# Reshaping a minibinder against an M15 family metallopeptidase

Our starting design was a helical minibinder of 64 residues, with its second and third helices resting against the target, an M15 family metallopeptidase from Hyphomicrobiales. Every structure here was modeled, and every effect on binding is a computed estimate, untested by experiment.

The target sequence: MTDLSTAMRAMIDQKFVASQRYKDQQHRANIEGAHADILEFGKRLVTRMRKQGVPLFILNCVRGEAAQEEYYRTGMSRAKYGQSAHNFGMAVDIIHGRKAYDLDRKSWDLLGHIGKEISVQAGIPITWGGDFISLWDPAHWELKEWRKMSQGLKPFP

The starting binder: MTKKEFIDLWKKDPVKFFKLFHSYVPSGAQLIFNAENAFDDGDEKLFEKLMEKAWKLMMKKIAE

Here is the predicted structure of the unmutated complex.
């Protein structure tokens, strides 16, 4: 019971939510041409958490060939270009505006739980990267059927 | 670019700065957030140390 409250409180930063730095973070990601459903999902998660005083933002969405190759080379992604939902604008990475990826496990698990609730409420099927077996990627959210949805599409350049 | 130009870009346009840095050093996002936190906290020594580290990483990637 109190573990969820503790996980939430660990992420709260009301002063940062009000800051110009957080406002600027809302514009960092490339969302040009992204799928409307993943953007709606990301907006709902960010908005819901911001109202609780947790400054989440979308760090990544659309990732083209050069960026995907670098992510693969550096170990930040197990996917080569054309094999990531980001290459089709069907994924978002959402992190904390001050702590970035540096959240404890309970906090990431709470975000996973909340994101799954949003998926059901919005009718937007989602896979959470915190459930990945080969590479735990708790910032990552993707459309559940992105592989099927992207058939016949070109990945973003 | 010089270290001064690197830091001045961050001061002038942090959105453009982060997009540029992240394109070269995607693994370095946490380093930039830590530097930005140090600046907000008034820890000038830590800010300068972390930004110099970030700058060296980006210059190394540009040279490759």
């Amino acid at each position: 019971m109190t573990d969820l409250s503790t996980a939430m409180r660990a992420m709260i930063d009301q002063k940062f939510v009000a800051s110009q730095r957080y406002k600027d973070q809302q514009h960092r990601a490339n969302i040009e041409g992204a799928h409307a459903d993943i953007l709606e999902f990301g907006k709902r998660l960010v908005t819901r958490m911001r109202k609780q005083g947790v400054p989440l933002f979308i760090l990544n969405c659309v990732r083209g060939e050069a960026a995907q190759e670098e992510y693969y080379r550096t170990g930040m992604s197990r996917a080569k270009y054309g094999q990531s939902a980001h290459n089709f604008g069907m994924a978002v990475d959402i992190i904390h505006g001050r702590k970035a990826y540096d959240l404890d496990r309970k906090s990431w698990d709470l975000l996973g739980h909340i994101g799954k609730e949003i998926s059901v409420q919005a009718g937007i099927p989602i896979t959470w990267g915190g459930d990945f077996i080969s590479l735990w990627d708790p910032a990552h959210w993707e459309l559940k059927e992105w592989r099927k949805m992207s058939q016949g599409l070109k990945p973003f350049p | 670019m010089t270290k001064k130009e690197f830091i001045d870009l961050w001061k002038k346009d942090p959105v453009k700065f982060f997009k540029l840095f992240h394109s070269y050093v995607p693994s370095g996002a946490q380093l930039i957030f830590n530097a930005e936190n140090a600046f907000d906290d008034g820890d000038e020594k830590l800010f300068e140390k972390l930004m110099e580290k970030a700058w060296k990483l980006m210059m190394k990637k540009i040279a490759e």

Let's look at how it sat. From helix 2, binder Phe18 lay against target Arg28 and Leu59, while binder His22 and the nearby loop residue Pro26 met target Tyr71. From helix 3, binder Phe33 covered target Phe57, Ile95 and Ala100. Further along, binder Glu36, Asn37, Asp40 and Asp41 faced a positive patch formed by target Arg21, Arg28 and Arg98.

Each round made one change to the best design so far, which I'll call the baseline.

## 1. His22 to Tyr

Changing binder His22 to Tyr, in helix 2, was predicted to leave binding about the same. Histidine had rested against target Tyr71 and hydrogen-bonded to it. Tyrosine kept that bond and reached target Asn60 with another, but gave up the packing, so the gain and loss may have canceled. His22 stayed.

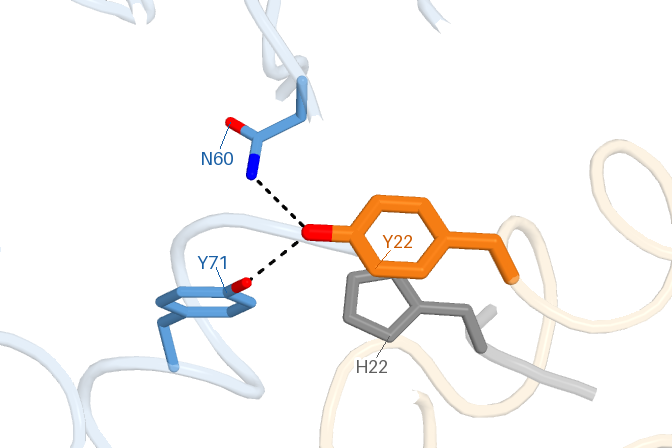
Binder His22 (gray) to Tyr (orange), with target Asn60 and Tyr71 in blue. In every panel, a dashed line is a polar contact in that particular model; a bond that most other predictions lack is treated as absent in the text.

## 2. Tyr24 to Phe

Binder Tyr24 to Phe was expected neither to help nor to hurt. This helix 2 tyrosine only grazed target Glu70, and phenylalanine made no lasting contact with the target. The hydroxyl apparently contributed little to the interface, and the baseline stood.

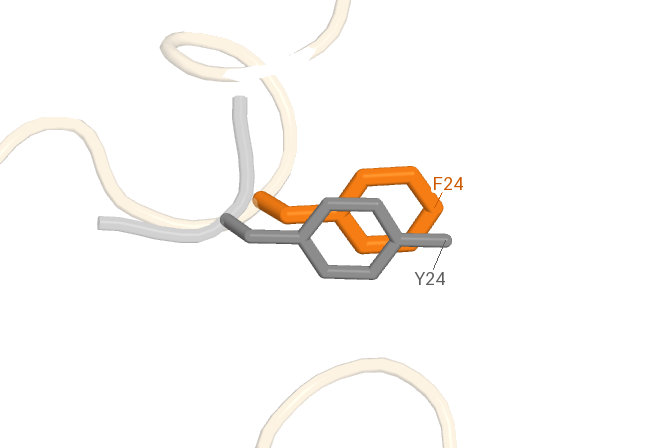
Binder Tyr24 to Phe, with no target residue near enough to be drawn.

## 3. Asn37 to Tyr

In helix 3, binder Asn37 to Tyr gave a poorer predicted binder. Asparagine had hydrogen-bonded to target Arg21 and the backbone of Arg98. Tyrosine still lay against Arg98 and bonded to the target backbone there and at Gly97, but the link to Arg21 was gone. A bulky ring may fit less well between these arginines, and the change was dropped.

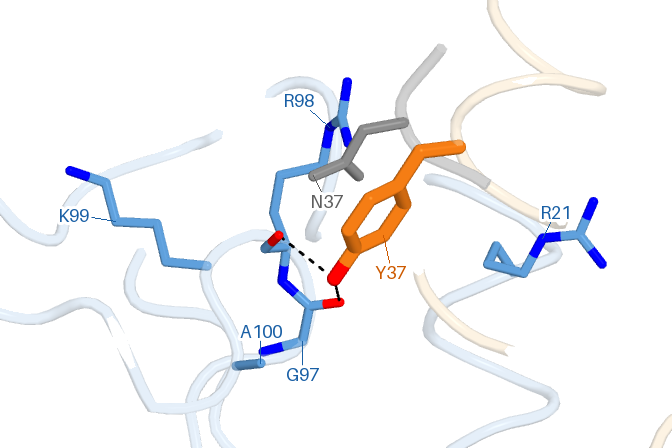
Binder Asn37 to Tyr, among target residues including Arg21, Gly97 and Arg98.

## 4. Phe33 to Tyr

Binder Phe33 to Tyr, also in helix 3, was predicted to weaken binding. The ring stayed on target Phe57, Ile95 and Ala100 and gained hydrogen bonds to the backbone of His96 and Gly97, while binder Asn37 lost its bond to target Arg21. Burying a hydroxyl means stripping away its water, and the new bonds may not have repaid that cost. The baseline kept Phe33.

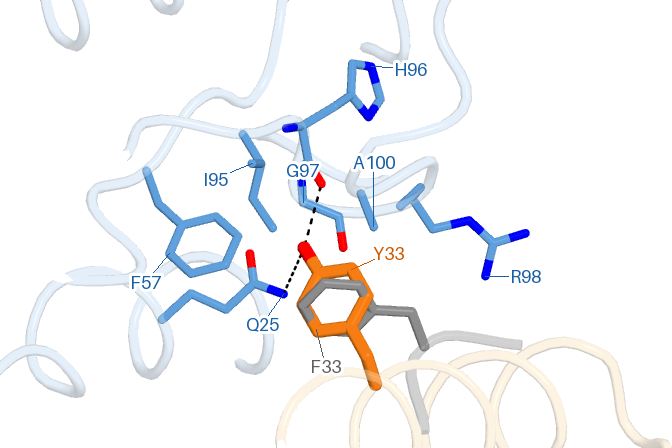
Binder Phe33 to Tyr, with nearby target residues including Phe57, Ile95, His96 and Gly97.

## 5. Asp40 to Val

Changing binder Asp40 to Val was expected to hurt. From helix 3, the aspartate had formed a salt bridge with target Arg21, whereas uncharged valine merely brushed Arg21 and Arg98. Losing the charge pairing is the simplest explanation, and Asp40 was retained.

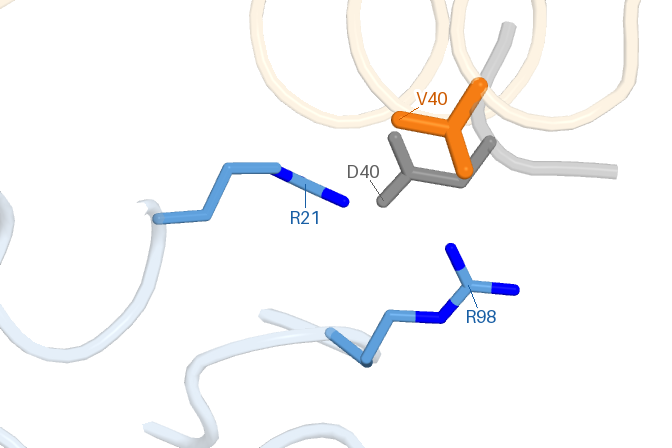
Binder Asp40 to Val, beside target Arg21 and Arg98.

## 6. Asn37 to Lys

Binder Asn37 to Lys was predicted to be harmful. Lysine still lay along target Arg98, but it set positive charge beside positive charge and made none of asparagine's hydrogen bonds. Like tyrosine, it lost the bond to target Arg21, suggesting that a compact, neutral amide suited this spot. Asn37 remained.

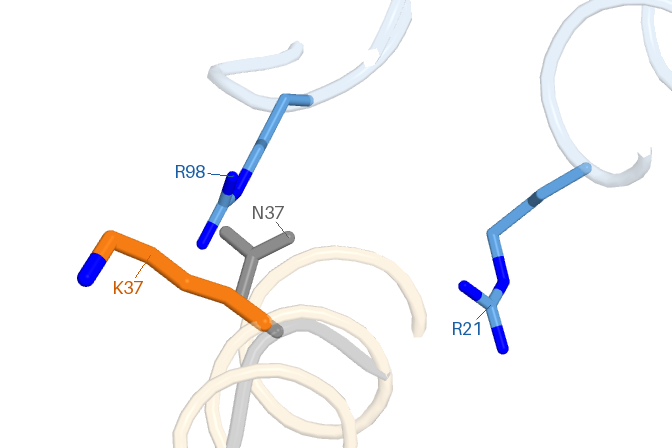
Binder Asn37 to Lys, shown with target Arg21 and Arg98.

## 7. Pro26 to Thr

In the loop between helices 2 and 3, binder Pro26 to Thr was predicted to weaken binding. Proline had nestled against target Glu70 and Tyr71, while threonine met Tyr71 and Met76. Binder Lys19 also lost contact with target Arg28. Proline restricts the backbone, so replacing it may have disturbed how the loop positioned its neighbors. The change was discarded.

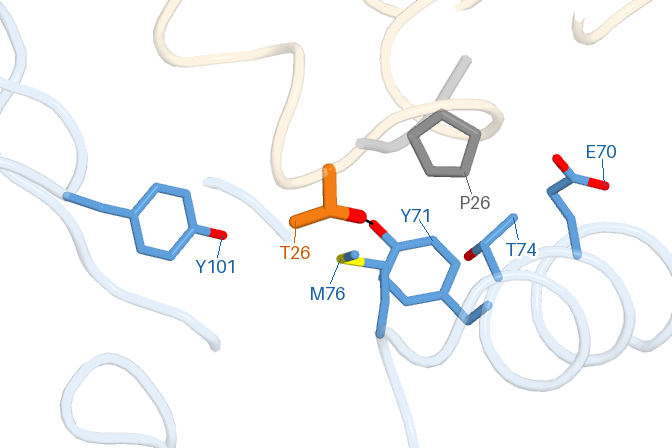
Binder Pro26 to Thr, near target residues including Glu70, Tyr71 and Met76.

## 8. His22 to Trp

Binder His22 to Trp produced a better predicted binder. Histidine's contacts with target Tyr71 disappeared, and the larger indole settled against target Asn60, Arg63 and Ala67. Even polar residues offer surface for a flat ring to lie on, and that broader fit probably outweighed the lost hydrogen bond. Trp22 entered the baseline.

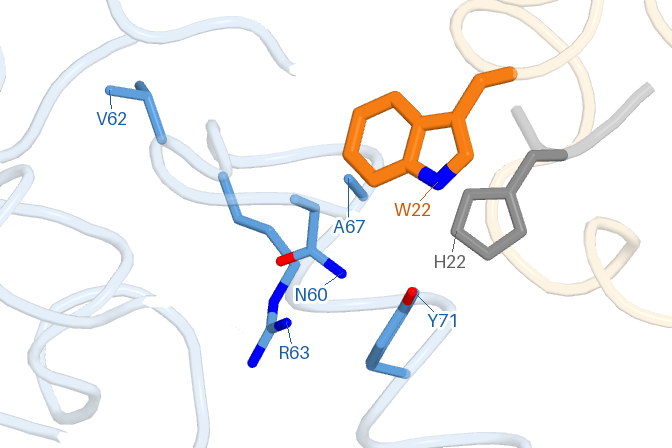
Binder His22 to Trp, with target Asn60, Val62, Arg63, Ala67 and Tyr71.

## 9. Trp22 to Asn

Changing binder Trp22 to Asn was predicted to weaken binding sharply. The short side chain let go of target Asn60, Arg63 and Ala67 and found no consistent partner, and binder Lys19 came away from target Arg28. Taken with histidine and tyrosine, this suggested that the position needed a ring large enough to reach the target. Trp22 stayed.

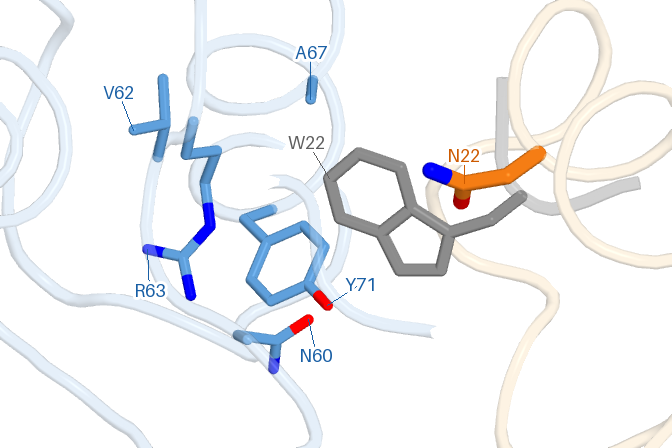
Binder Trp22 to Asn, opposite target Asn60, Val62, Arg63, Ala67 and Tyr71.

## 10. Pro26 to Val

Binder Pro26 to Val was expected to hurt a great deal. Valine kept proline's contacts with target Glu70 and Tyr71 but lost Ala67, which proline touched in this baseline. The effects spread: binder Trp22 left target Arg63 and Ala67, gaining contact with Leu59 and a hydrogen bond to Asn60, while binder Phe18 lost Leu59. Both replacements for proline had disturbed contacts elsewhere, consistent with a role in shaping the loop. Pro26 was kept.

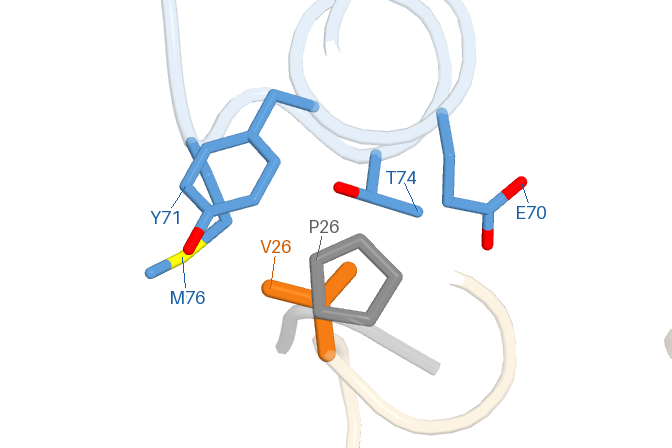
Binder Pro26 to Val, with the old binder laid onto the new pose beside target Glu70, Tyr71, Thr74 and Met76.

## 11. Phe33 to Ile

Binder Phe33 to Ile was predicted to strengthen binding. Isoleucine remained on target Phe57 and Ala100 but no longer reached Ile95 or Gly97. Elsewhere, binder Trp10 came to rest on target Arg21, while binder Asn37 lost its bond to that arginine and binder Phe18 lost target Leu59. These mixed contacts don't readily explain the gain, though a smaller nonpolar side chain may have fitted more comfortably than either ring. Ile33 was carried forward with Trp22.

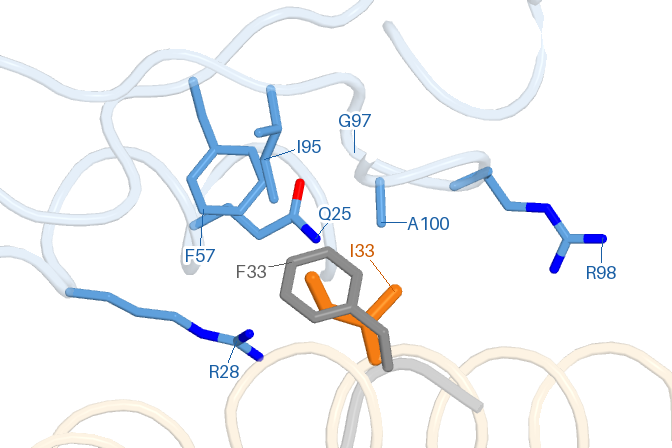
Binder Phe33 to Ile, among target residues including Phe57, Ile95, Gly97 and Ala100.

## 12. Phe18 to Trp

Back in helix 2, binder Phe18 to Trp was predicted to be harmless, with no clear benefit. Tryptophan kept the contact with target Arg28 and added Leu59. Binder Pro26 and Gln30 gained hydrogen bonds to the target, but binder Lys19 lost its packing and Ser27 its backbone bond. The trade appeared roughly even, and the baseline was unchanged.

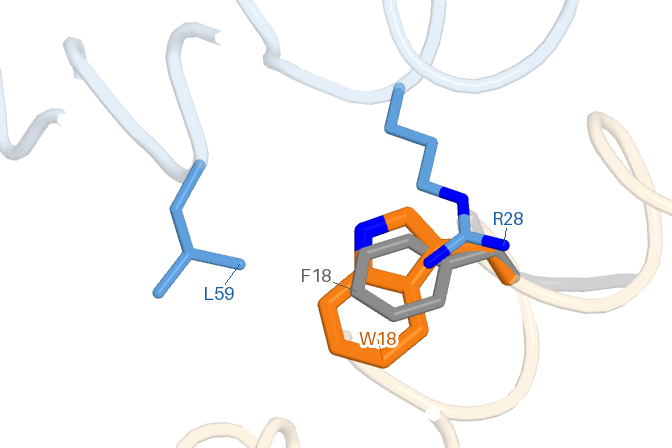
Binder Phe18 to Trp, next to target Arg28 and Leu59.

## 13. Ser27 to Ala

Predicted binding hardly moved with the loop change of binder Ser27 to Ala. Serine had leaned on target Glu70, hydrogen-bonding through both side chain and backbone, whereas alanine only skimmed target Met76. Perhaps those bonds were worth little more than bonds to water. Ser27 stayed in place.

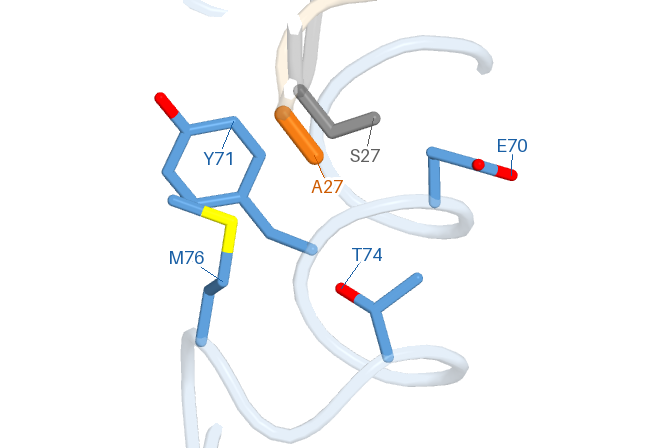
Binder Ser27 to Ala, with target Glu70, Tyr71, Thr74 and Met76.

## 14. Val15 to Ala

Trimming binder Val15 to Ala, in helix 2, made a poorer predicted binder. Valine had sat against target Asp24 and His27, which alanine could scarcely reach. Binder Ser27 also lost its backbone bond to target Glu70, although binder Phe18 regained target Leu59. Valine's branches probably filled useful space, and it was retained.

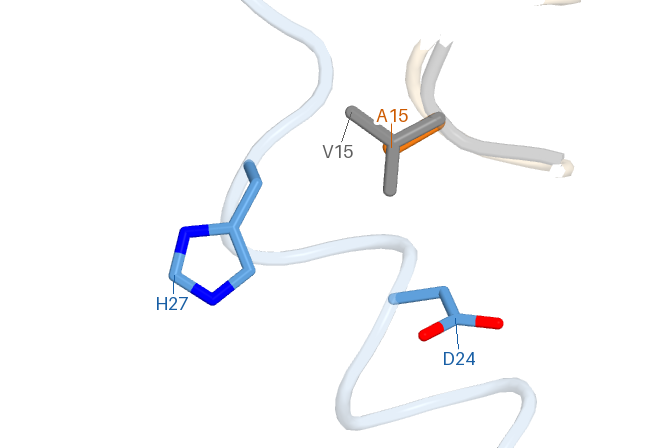
Binder Val15 to Ala, facing target Asp24 and His27.

## 15. Gln30 to Leu

In helix 3, binder Gln30 to Leu was predicted to be helpful. Glutamine had hydrogen-bonded to the target backbone in the starting design, but in this baseline it made only glancing contact with target Ala100 and Tyr101. Leucine packed against Tyr101. Replacing an underused amide with a nonpolar group beside an aromatic residue plausibly paid off, even though binder Ala29 lost target Leu59 and binder Ile33 lost target Phe57 and Ala100. Leu30 joined the baseline.

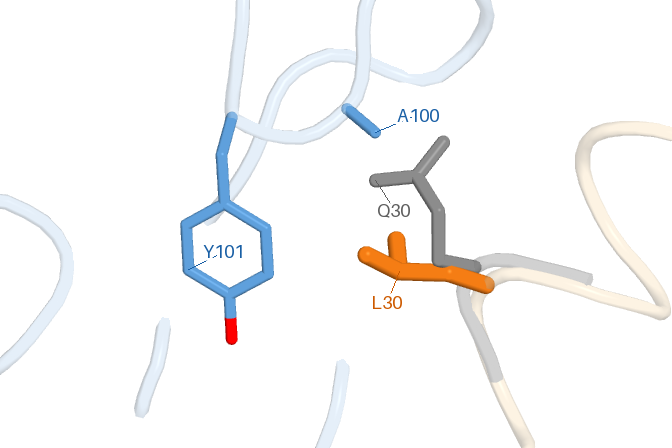
Binder Gln30 to Leu, alongside target Ala100 and Tyr101.

## 16. Pro14 to Arg

Binder Pro14 to Arg, in helix 2, was expected to make little difference. Proline had sat at the fringe of target Asp24 and Arg28. Arginine brought a like charge near target Arg21, and binder Trp10 and Leu30 lost their packing. Possibly in compensation, binder Glu36 gained a salt bridge to Arg21, and binder Ile33 gained a backbone bond to it and contact with target Ala100. The change was not kept.

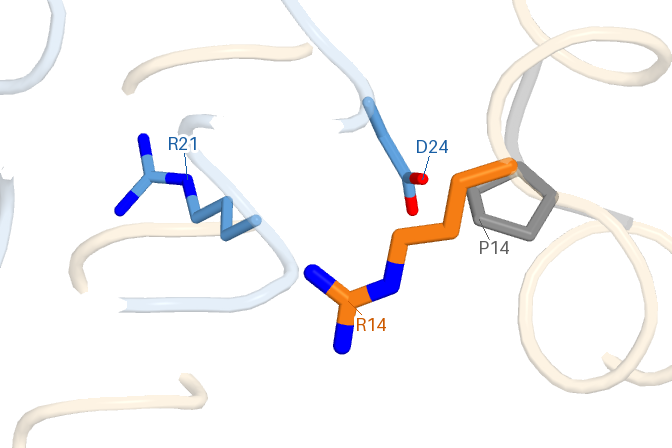
Binder Pro14 to Arg, near target Arg21 and Asp24.

## The final design and what this target wants

The best design carried His22 to Trp, Phe33 to Ile and Gln30 to Leu. It was a far better predicted binder than the start, and its interface was modeled with confidence.

Its sequence: MTKKEFIDLWKKDPVKFFKLFWSYVPSGALLIINAENAFDDGDEKLFEKLMEKAWKLMMKKIAE

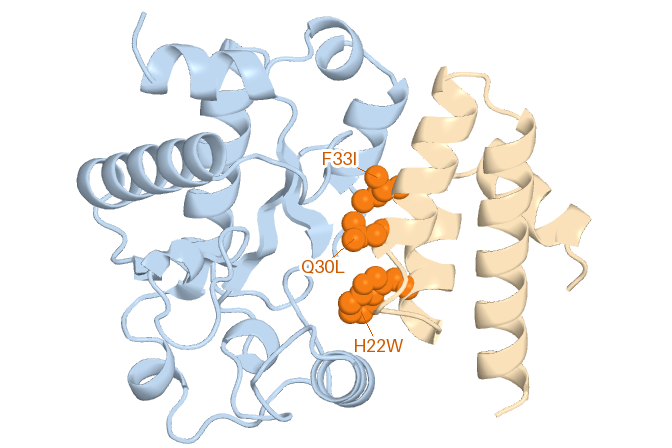
The final complex, with the target pale blue, the binder pale orange and side chains that differ from the start as orange spheres.

So what should you take home? The predictions favored a large aromatic side chain at binder position 22, against target Asn60, Arg63 and Ala67, and proline at 26, against target Ala67, Glu70 and Tyr71. They favored branched nonpolar side chains elsewhere on the binder: valine at 15 for target Asp24 and His27, leucine at 30 for target Tyr101, and isoleucine at 33, although that residue ended without firm packing on the target.

Facing the target's arginines, they preferred a small neutral amide at binder position 37 and a negative charge at 40. Binder Glu36, Asp41 and Lys61 also formed salt bridges, but were never varied. The changes tried at binder positions 14, 18, 24 and 27 were tolerated without gain.

The predictions argued against shrinking binder residues 15 or 22, replacing Pro26, putting tyrosine at 33, placing a bulky ring or positive charge at 37, and removing the acid at 40. On this surface, new hydrogen bonds alone were a poor guide to predicted binding, and every change that was kept introduced a largely nonpolar side chain.